# Nanobody design against a Paenibacillus AraC/XylS-type protein

The target is an HTH araC/xylS-type domain-containing protein from Paenibacillus.

Target sequence: MTGQSSLRRSIEQSVVPALSARDRFRLVIRYMEDNMGEKLTRQQLAGLLFLHPSYFNRAFKQVYGMSSIQMLRTLRLRRAVQLLEESDHTLEQIAAACGFGEANYFNKVFKERAGQTPGEYRNRMNLNRSVNE

Starting nanobody, numbered sequentially along the chain: QVQLQESGGGLVQPGGSLRLSCAASGSSFILSDVGWYRQPPGKQREWVATIDFSGEATYADSVKGRFAISRDNAKNTVYLQMNDLKPEDTAVYYCNAELGRRESWGQGTQVTVSS

All structures and binding effects here are computed, and only experiments could confirm them.

## CDR1 and the tip of CDR3

The first mutant changes the binder's isoleucine 30 to valine, serine 32 to lysine and glycine 100 to leucine. Ile30 rests on the target's Met66, while Ser32 grazes its Arg78 and Gly100 its Val81 and Glu85. The mutant is predicted to bind far worse, with no reliable pose. Lysine beside Arg78 may be repelled, though no edit is tested alone. The starting design remains the template, the best design so far.

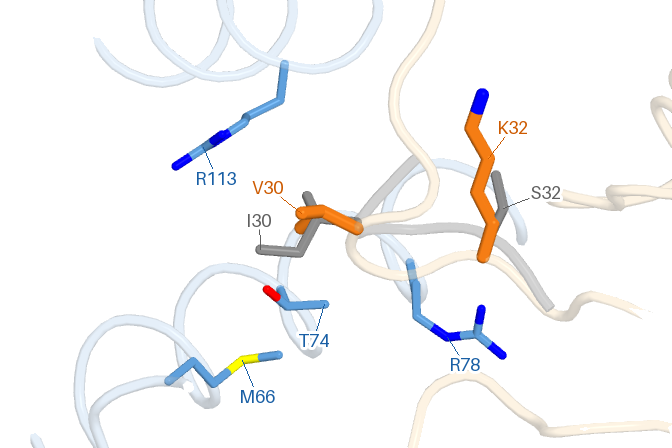
Isoleucine 30 to valine and serine 32 to lysine, overlaid on the template's pose near target Met66 and Arg78, with old side chains gray, new ones orange and target residues blue. In every panel, a dashed line is a polar contact in that particular model; a bond that most other predictions lack is treated as absent in the text.

Arginine 102 to alanine replaces a CDR3 side chain lying close to the target's Arg124. This edit is computed to be favorable and enters the template. Ala102 packs against target Met125, which binder Arg101 stops touching. Relief of repulsion between two positive charges is the likely benefit.

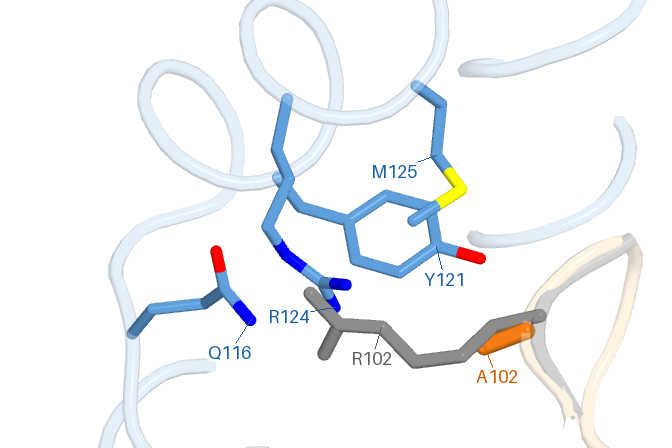
Arginine 102 to alanine, with target Tyr121, Arg124 and Met125.

## CDR2 and the target's helices

Serine 54 to glutamine, glycine 55 to asparagine and glycine 100 to arginine come together. Ser54 touches target Tyr64 and hydrogen-bonds through backbone with Arg22; both glycines only skim the target. The mutant is predicted to bind better and becomes the template.

Gln54 keeps those contacts and adds target Met71, while Asn55 lies against Tyr64 and hydrogen-bonds to the Val63 backbone. Arg100 stretches along the target's Val81 and Gln82 and forms salt bridges with Glu85 and Glu86. Framework Asn73 also gains a bond to the target's Gly65 backbone. Matching the acidic pair plausibly helps, but the three edits share the credit.

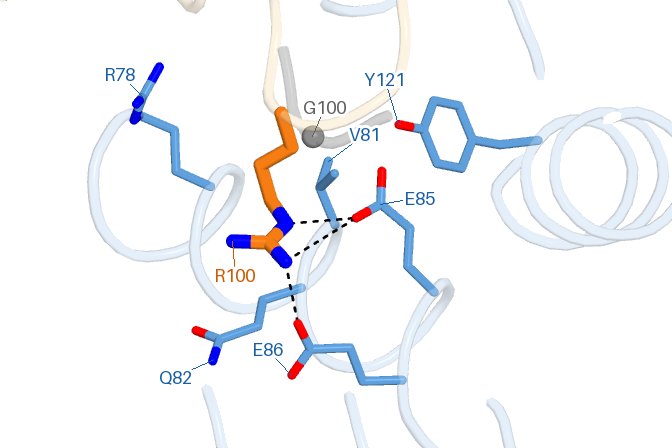
Glycine 100 to arginine, with target Val81, Gln82, Glu85 and Glu86.

The next edits are serine 27 to threonine, leucine 31 to valine and phenylalanine 53 to serine. On the target, Ser27 touches Ala114, Leu31 sits among Thr74, Leu77, Arg113 and Ala114, and Phe53 covers Met71, Thr74, Leu75 and Arg78. The set is computed to be strongly unfavorable, without a dependable complex. Shrinking two hydrophobic side chains probably leaves this surface poorly filled.

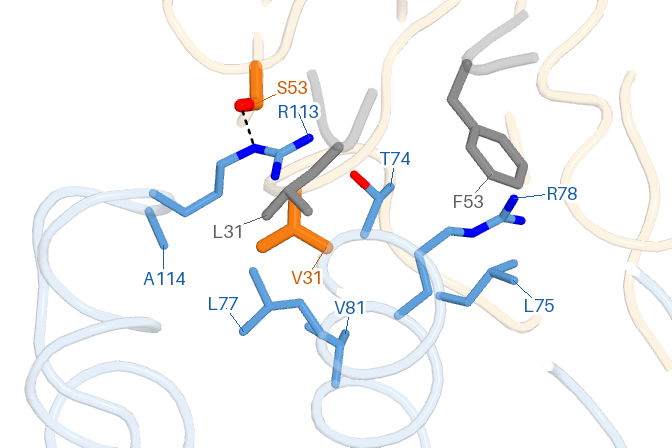
Leucine 31 to valine and phenylalanine 53 to serine, with target Thr74, Leu75, Leu77 and Arg78.

Another mutant combines leucine 31 to valine, phenylalanine 53 to tyrosine and arginine 100 to leucine, altering both hydrophobic contacts and the bridges to target Glu85 and Glu86. It is predicted to bind far worse, and its placement is uncertain. Leucine cannot pair with those glutamates, but the other edits may matter as much.

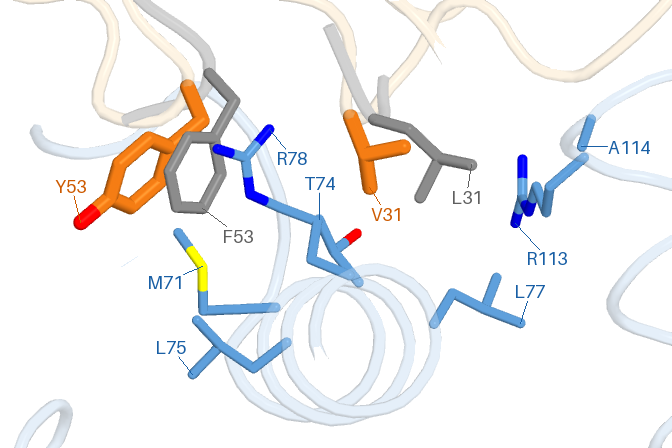
Phenylalanine 53 to tyrosine and leucine 31 to valine, overlaid on the template's pose near target Met71, Thr74 and Leu77.

Asparagine 55 to tryptophan is paired with arginine 101 to proline. Asn55 contacts target Val63 and Tyr64, and Arg101 holds target Glu85 by a salt bridge and a backbone hydrogen bond. The pair is computed to be very unfavorable, leaving no credible pose. Proline lacks both the charge and a backbone NH, and tryptophan may be too bulky.

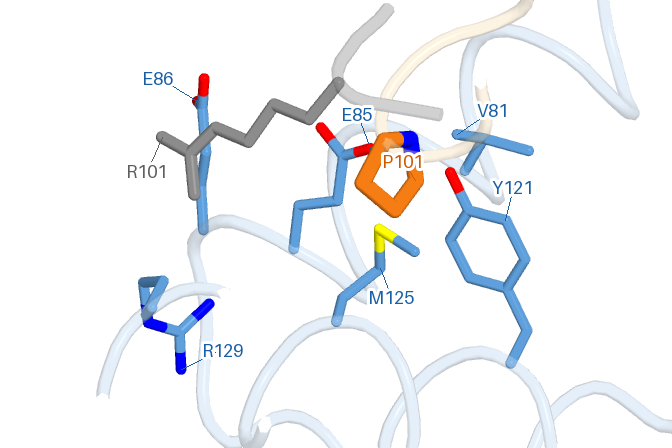
Arginine 101 to proline, overlaid on the template's pose near target Glu85 and Arg129.

Glycine 26 to arginine and isoleucine 30 to leucine alter CDR1, where Gly26 brushes target Ala114 and Gly115, and Ile30 meets Met66 and Arg113. The mutant is predicted to bind much worse and finds no clear position. The loop may need glycine's flexibility or isoleucine's shape.

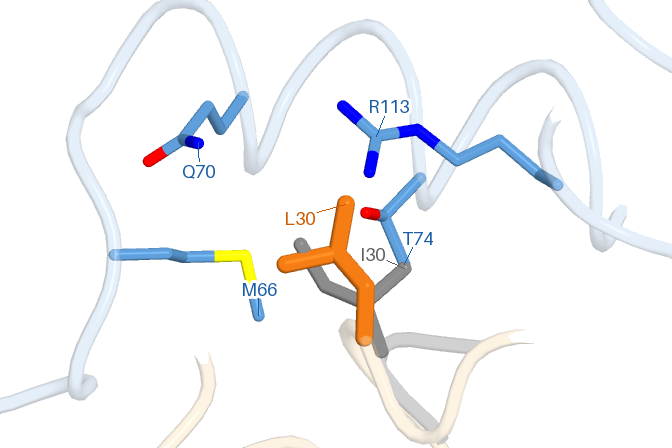
Isoleucine 30 to leucine, overlaid on the template's pose near target Met66 and Arg113.

Serine 27 to threonine, phenylalanine 53 to tyrosine and leucine 99 to isoleucine are chemically conservative. The old residues touch, respectively, the target's Ala114, its Met71 patch, and its Arg78 and Val81. Together they are computed to be highly unfavorable, with no trustworthy pose. An added hydroxyl or shifted branch may disrupt close packing.

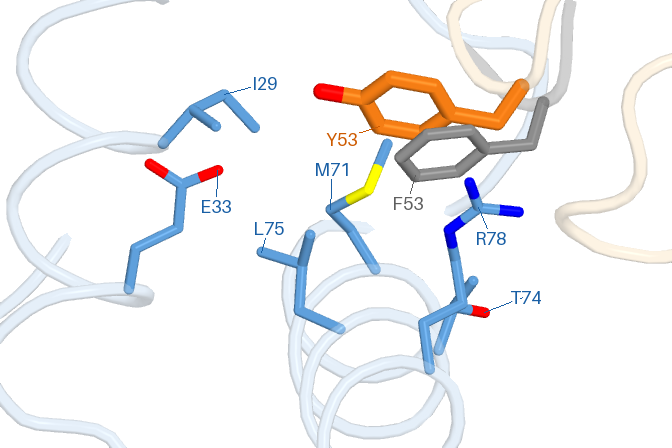
Phenylalanine 53 to tyrosine, overlaid on the template's pose near target Met71, Leu75 and Arg78.

## The rim and the surface around target Leu77

Alanine 102 to serine modifies a residue that now rests on target Tyr121. The mutant is predicted to bind about as well, so the template keeps alanine. Ser102 only grazes target Tyr121, Arg124 and Met125, suggesting that losing the positive charge here matters more than packing.

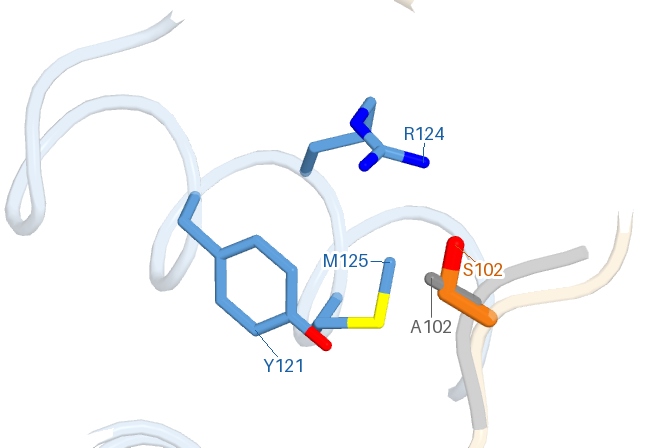
Alanine 102 to serine, with target Tyr121, Arg124 and Met125.

Leucine 31 to arginine accompanies glutamate 56 to leucine. Leu31 lies against target Leu77 and its neighbors, and Glu56 against target Arg22. The combination is computed to be strongly unfavorable and docks unreliably. It probably suffers from placing a positive charge near target Arg78 and Arg113 while removing a negative one beside Arg22.

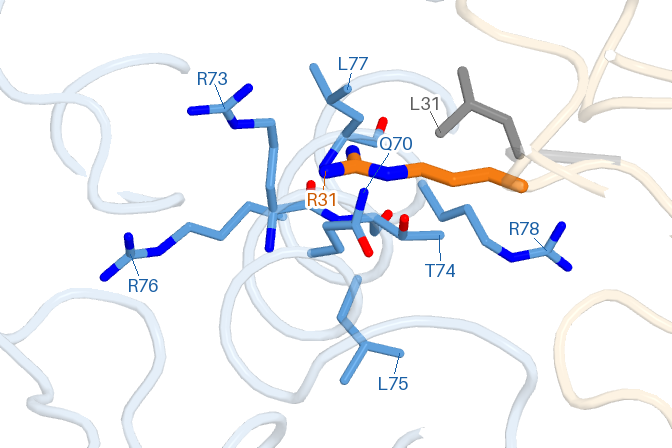
Leucine 31 to arginine, overlaid on the template's pose near target Thr74, Leu77 and Arg78.

Leucine 31 to phenylalanine and aspartate 33 to isoleucine change the same packing contact and a residue just touching target Arg78. This mutant is predicted to bind far worse, with its pose unresolved. The ring may fit poorly, or Asp33's charge may help even at a distance.

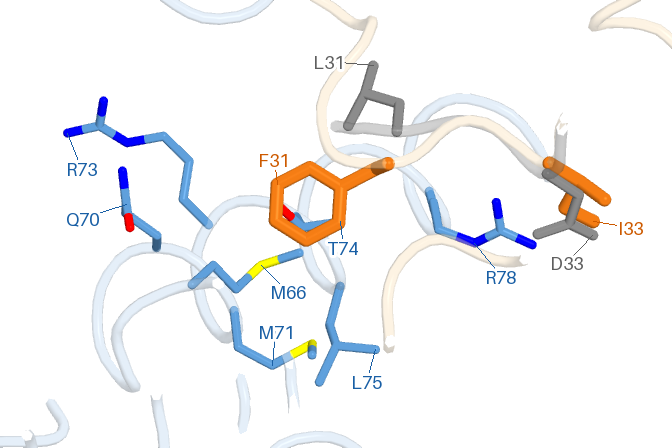
Leucine 31 to phenylalanine and aspartate 33 to isoleucine, overlaid on the template's pose near target Thr74 and Arg78.

Leucine 31 to glutamine and glutamate 56 to aspartate revisit the contacts with target Leu77 and Arg22. The edits are computed to be very unfavorable, and no convincing complex emerges. A polar amide may suit the leucine's site badly, and aspartate has less reach.

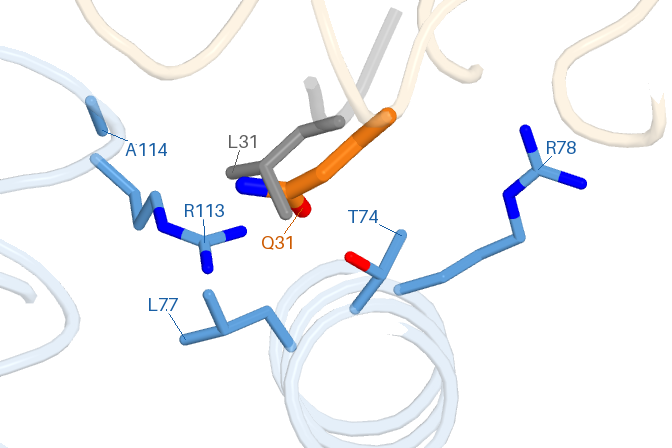
Leucine 31 to glutamine, with target Thr74, Leu77, Arg113 and Ala114.

Serine 28 to threonine joins leucine 31 to valine. Ser28 bonds backbone to backbone with target Arg113, which Leu31 also touches. The mutant is predicted to bind much worse and lacks a reliable pose. Valine may be too short, or two beta-branched residues may distort CDR1.

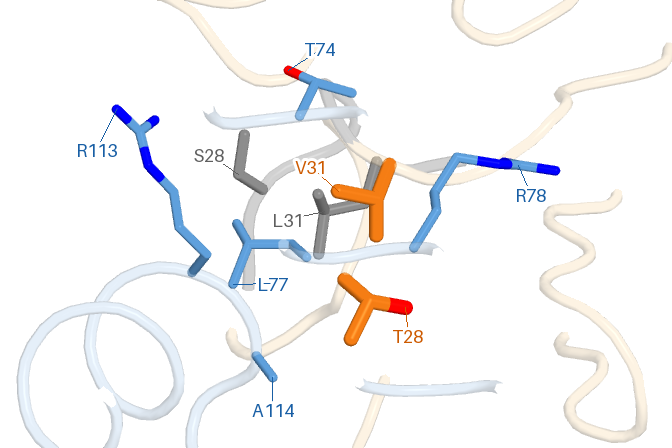
Leucine 31 to valine and serine 28 to threonine, with target Leu77, Arg113 and Ala114.

## Contacts across the three loops

Glycine 26 to alanine, phenylalanine 53 to tyrosine and arginine 101 to threonine affect residues facing the target's Gly115, Met71 patch and Glu85, respectively. They are computed to be highly unfavorable, with the placement in doubt. Threonine cannot form the salt bridge, and tyrosine at 53 again accompanies a predicted loss, though never alone.

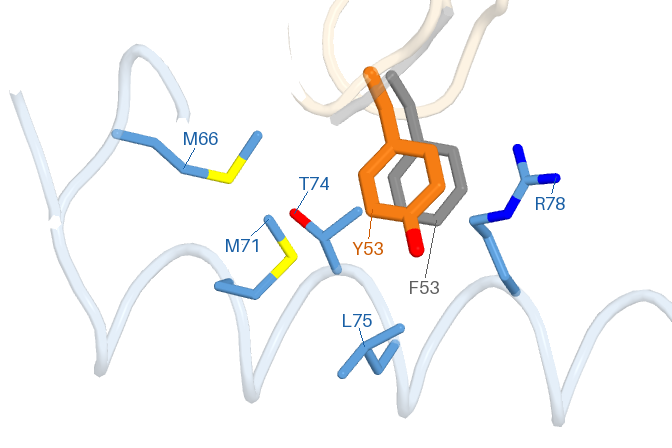
Phenylalanine 53 to tyrosine, overlaid on the template's pose near target Met71, Thr74 and Leu75.

Phenylalanine 29 to isoleucine comes with serine 32 to tyrosine. Phe29 has no lasting target contact, and Ser32 only brushes target Arg78. The mutant is predicted to bind better and becomes the template. Neither new side chain adds contact, but binder Asp33 regains a salt bridge with target Arg78, and Ser27 a hydrogen bond to the target's Arg113 backbone. The effect may be indirect, through the shape of CDR1.

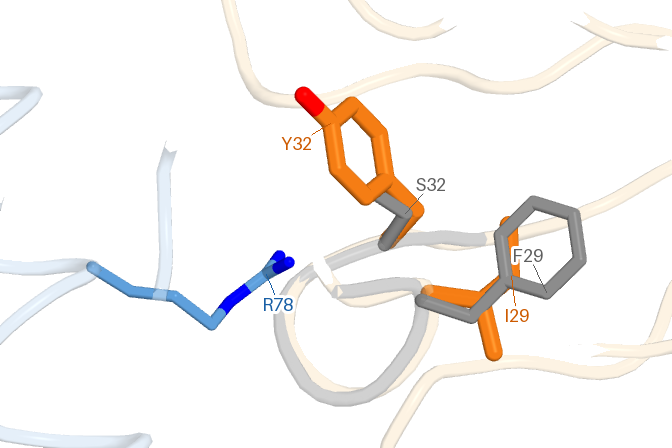
Serine 32 to tyrosine and phenylalanine 29 to isoleucine, with target Arg78.

Asparagine 55 to arginine replaces the residue touching target Tyr64 and bonded to the Val63 backbone. The edit is computed to be roughly neutral, and asparagine stays. Arg55 bonds to the target's Gln62 backbone instead and lies along Tyr64 and Gly65, apparently an even trade.

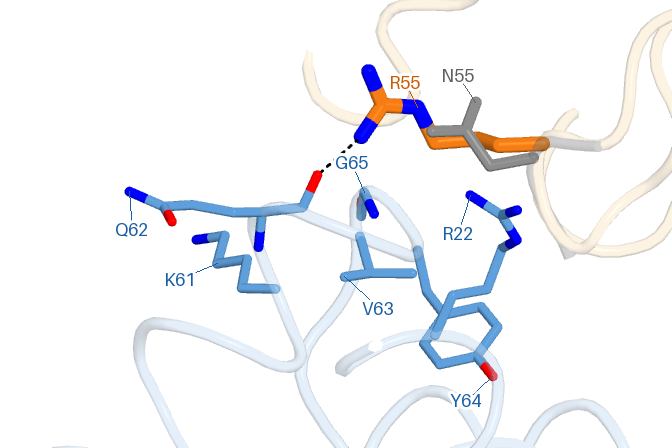
Asparagine 55 to arginine, with target Gln62, Val63, Tyr64 and Gly65.

Leucine 31 to phenylalanine, glutamate 56 to tyrosine and arginine 101 to histidine alter the packing around target Leu77 and the salt bridges to target Arg22 and Glu85. The mutant is predicted to bind far worse and is not kept. Phe31 leaves the target's Thr74 and Arg113 and reaches its Arg78 and Val81. Tyr56 merely packs on Arg22, and His101 keeps only a hydrogen bond to Glu85. The lost charge pairs and shifted packing could each contribute.

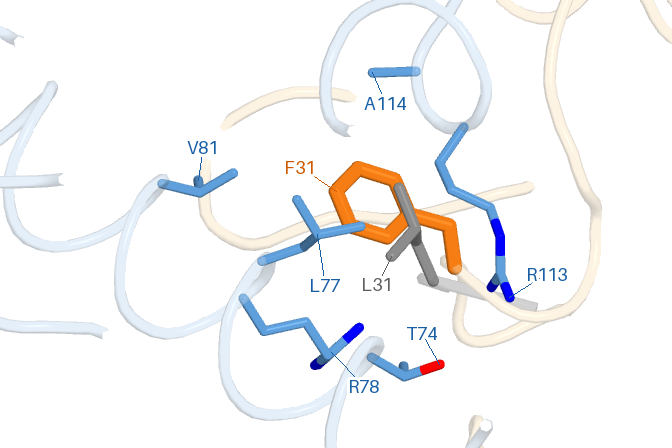
Leucine 31 to phenylalanine, with target Thr74, Leu77, Arg78 and Val81.

## What the target wants

The best design carries Ile29, Tyr32, Gln54, Asn55, Arg100 and Ala102. It is predicted to bind far better than the start, with a confidently modelled interface.

Final sequence: QVQLQESGGGLVQPGGSLRLSCAASGSSIILYDVGWYRQPPGKQREWVATIDFQNEATYADSVKGRFAISRDNAKNTVYLQMNDLKPEDTAVYYCNAELRRAESWGQGTQVTVSS

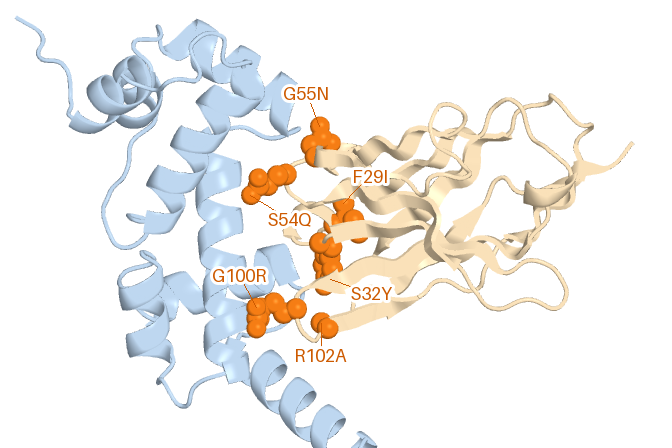
The final complex, with the target pale blue, the binder pale orange and side chains that differ from the start as orange spheres.

The predictions favor a hydrophobic center, with binder Leu31 against target Thr74, Leu77 and Ala114, and Phe53 over Met71 and Leu75. Every mutant altering either is computed to be strongly unfavorable, although each carries other edits. Binder Ile30 and Leu99 extend this packing to target Met66 and Val81, while Ser27 and Ser28 hold the target's Arg113 backbone.

Around that center, the predictions favor complementary charge: binder Asp33 and Glu56 facing target Arg78 and Arg22, and binder Arg100 and Arg101 facing the Glu85 and Glu86 patch. Position 55 accepts asparagine or arginine as a backbone hydrogen-bond partner, and position 102 suits a small, neutral residue. They argue against a positive charge beside target Arg124, against giving up salt bridges, and against assuming that conservative swaps in the center are safe.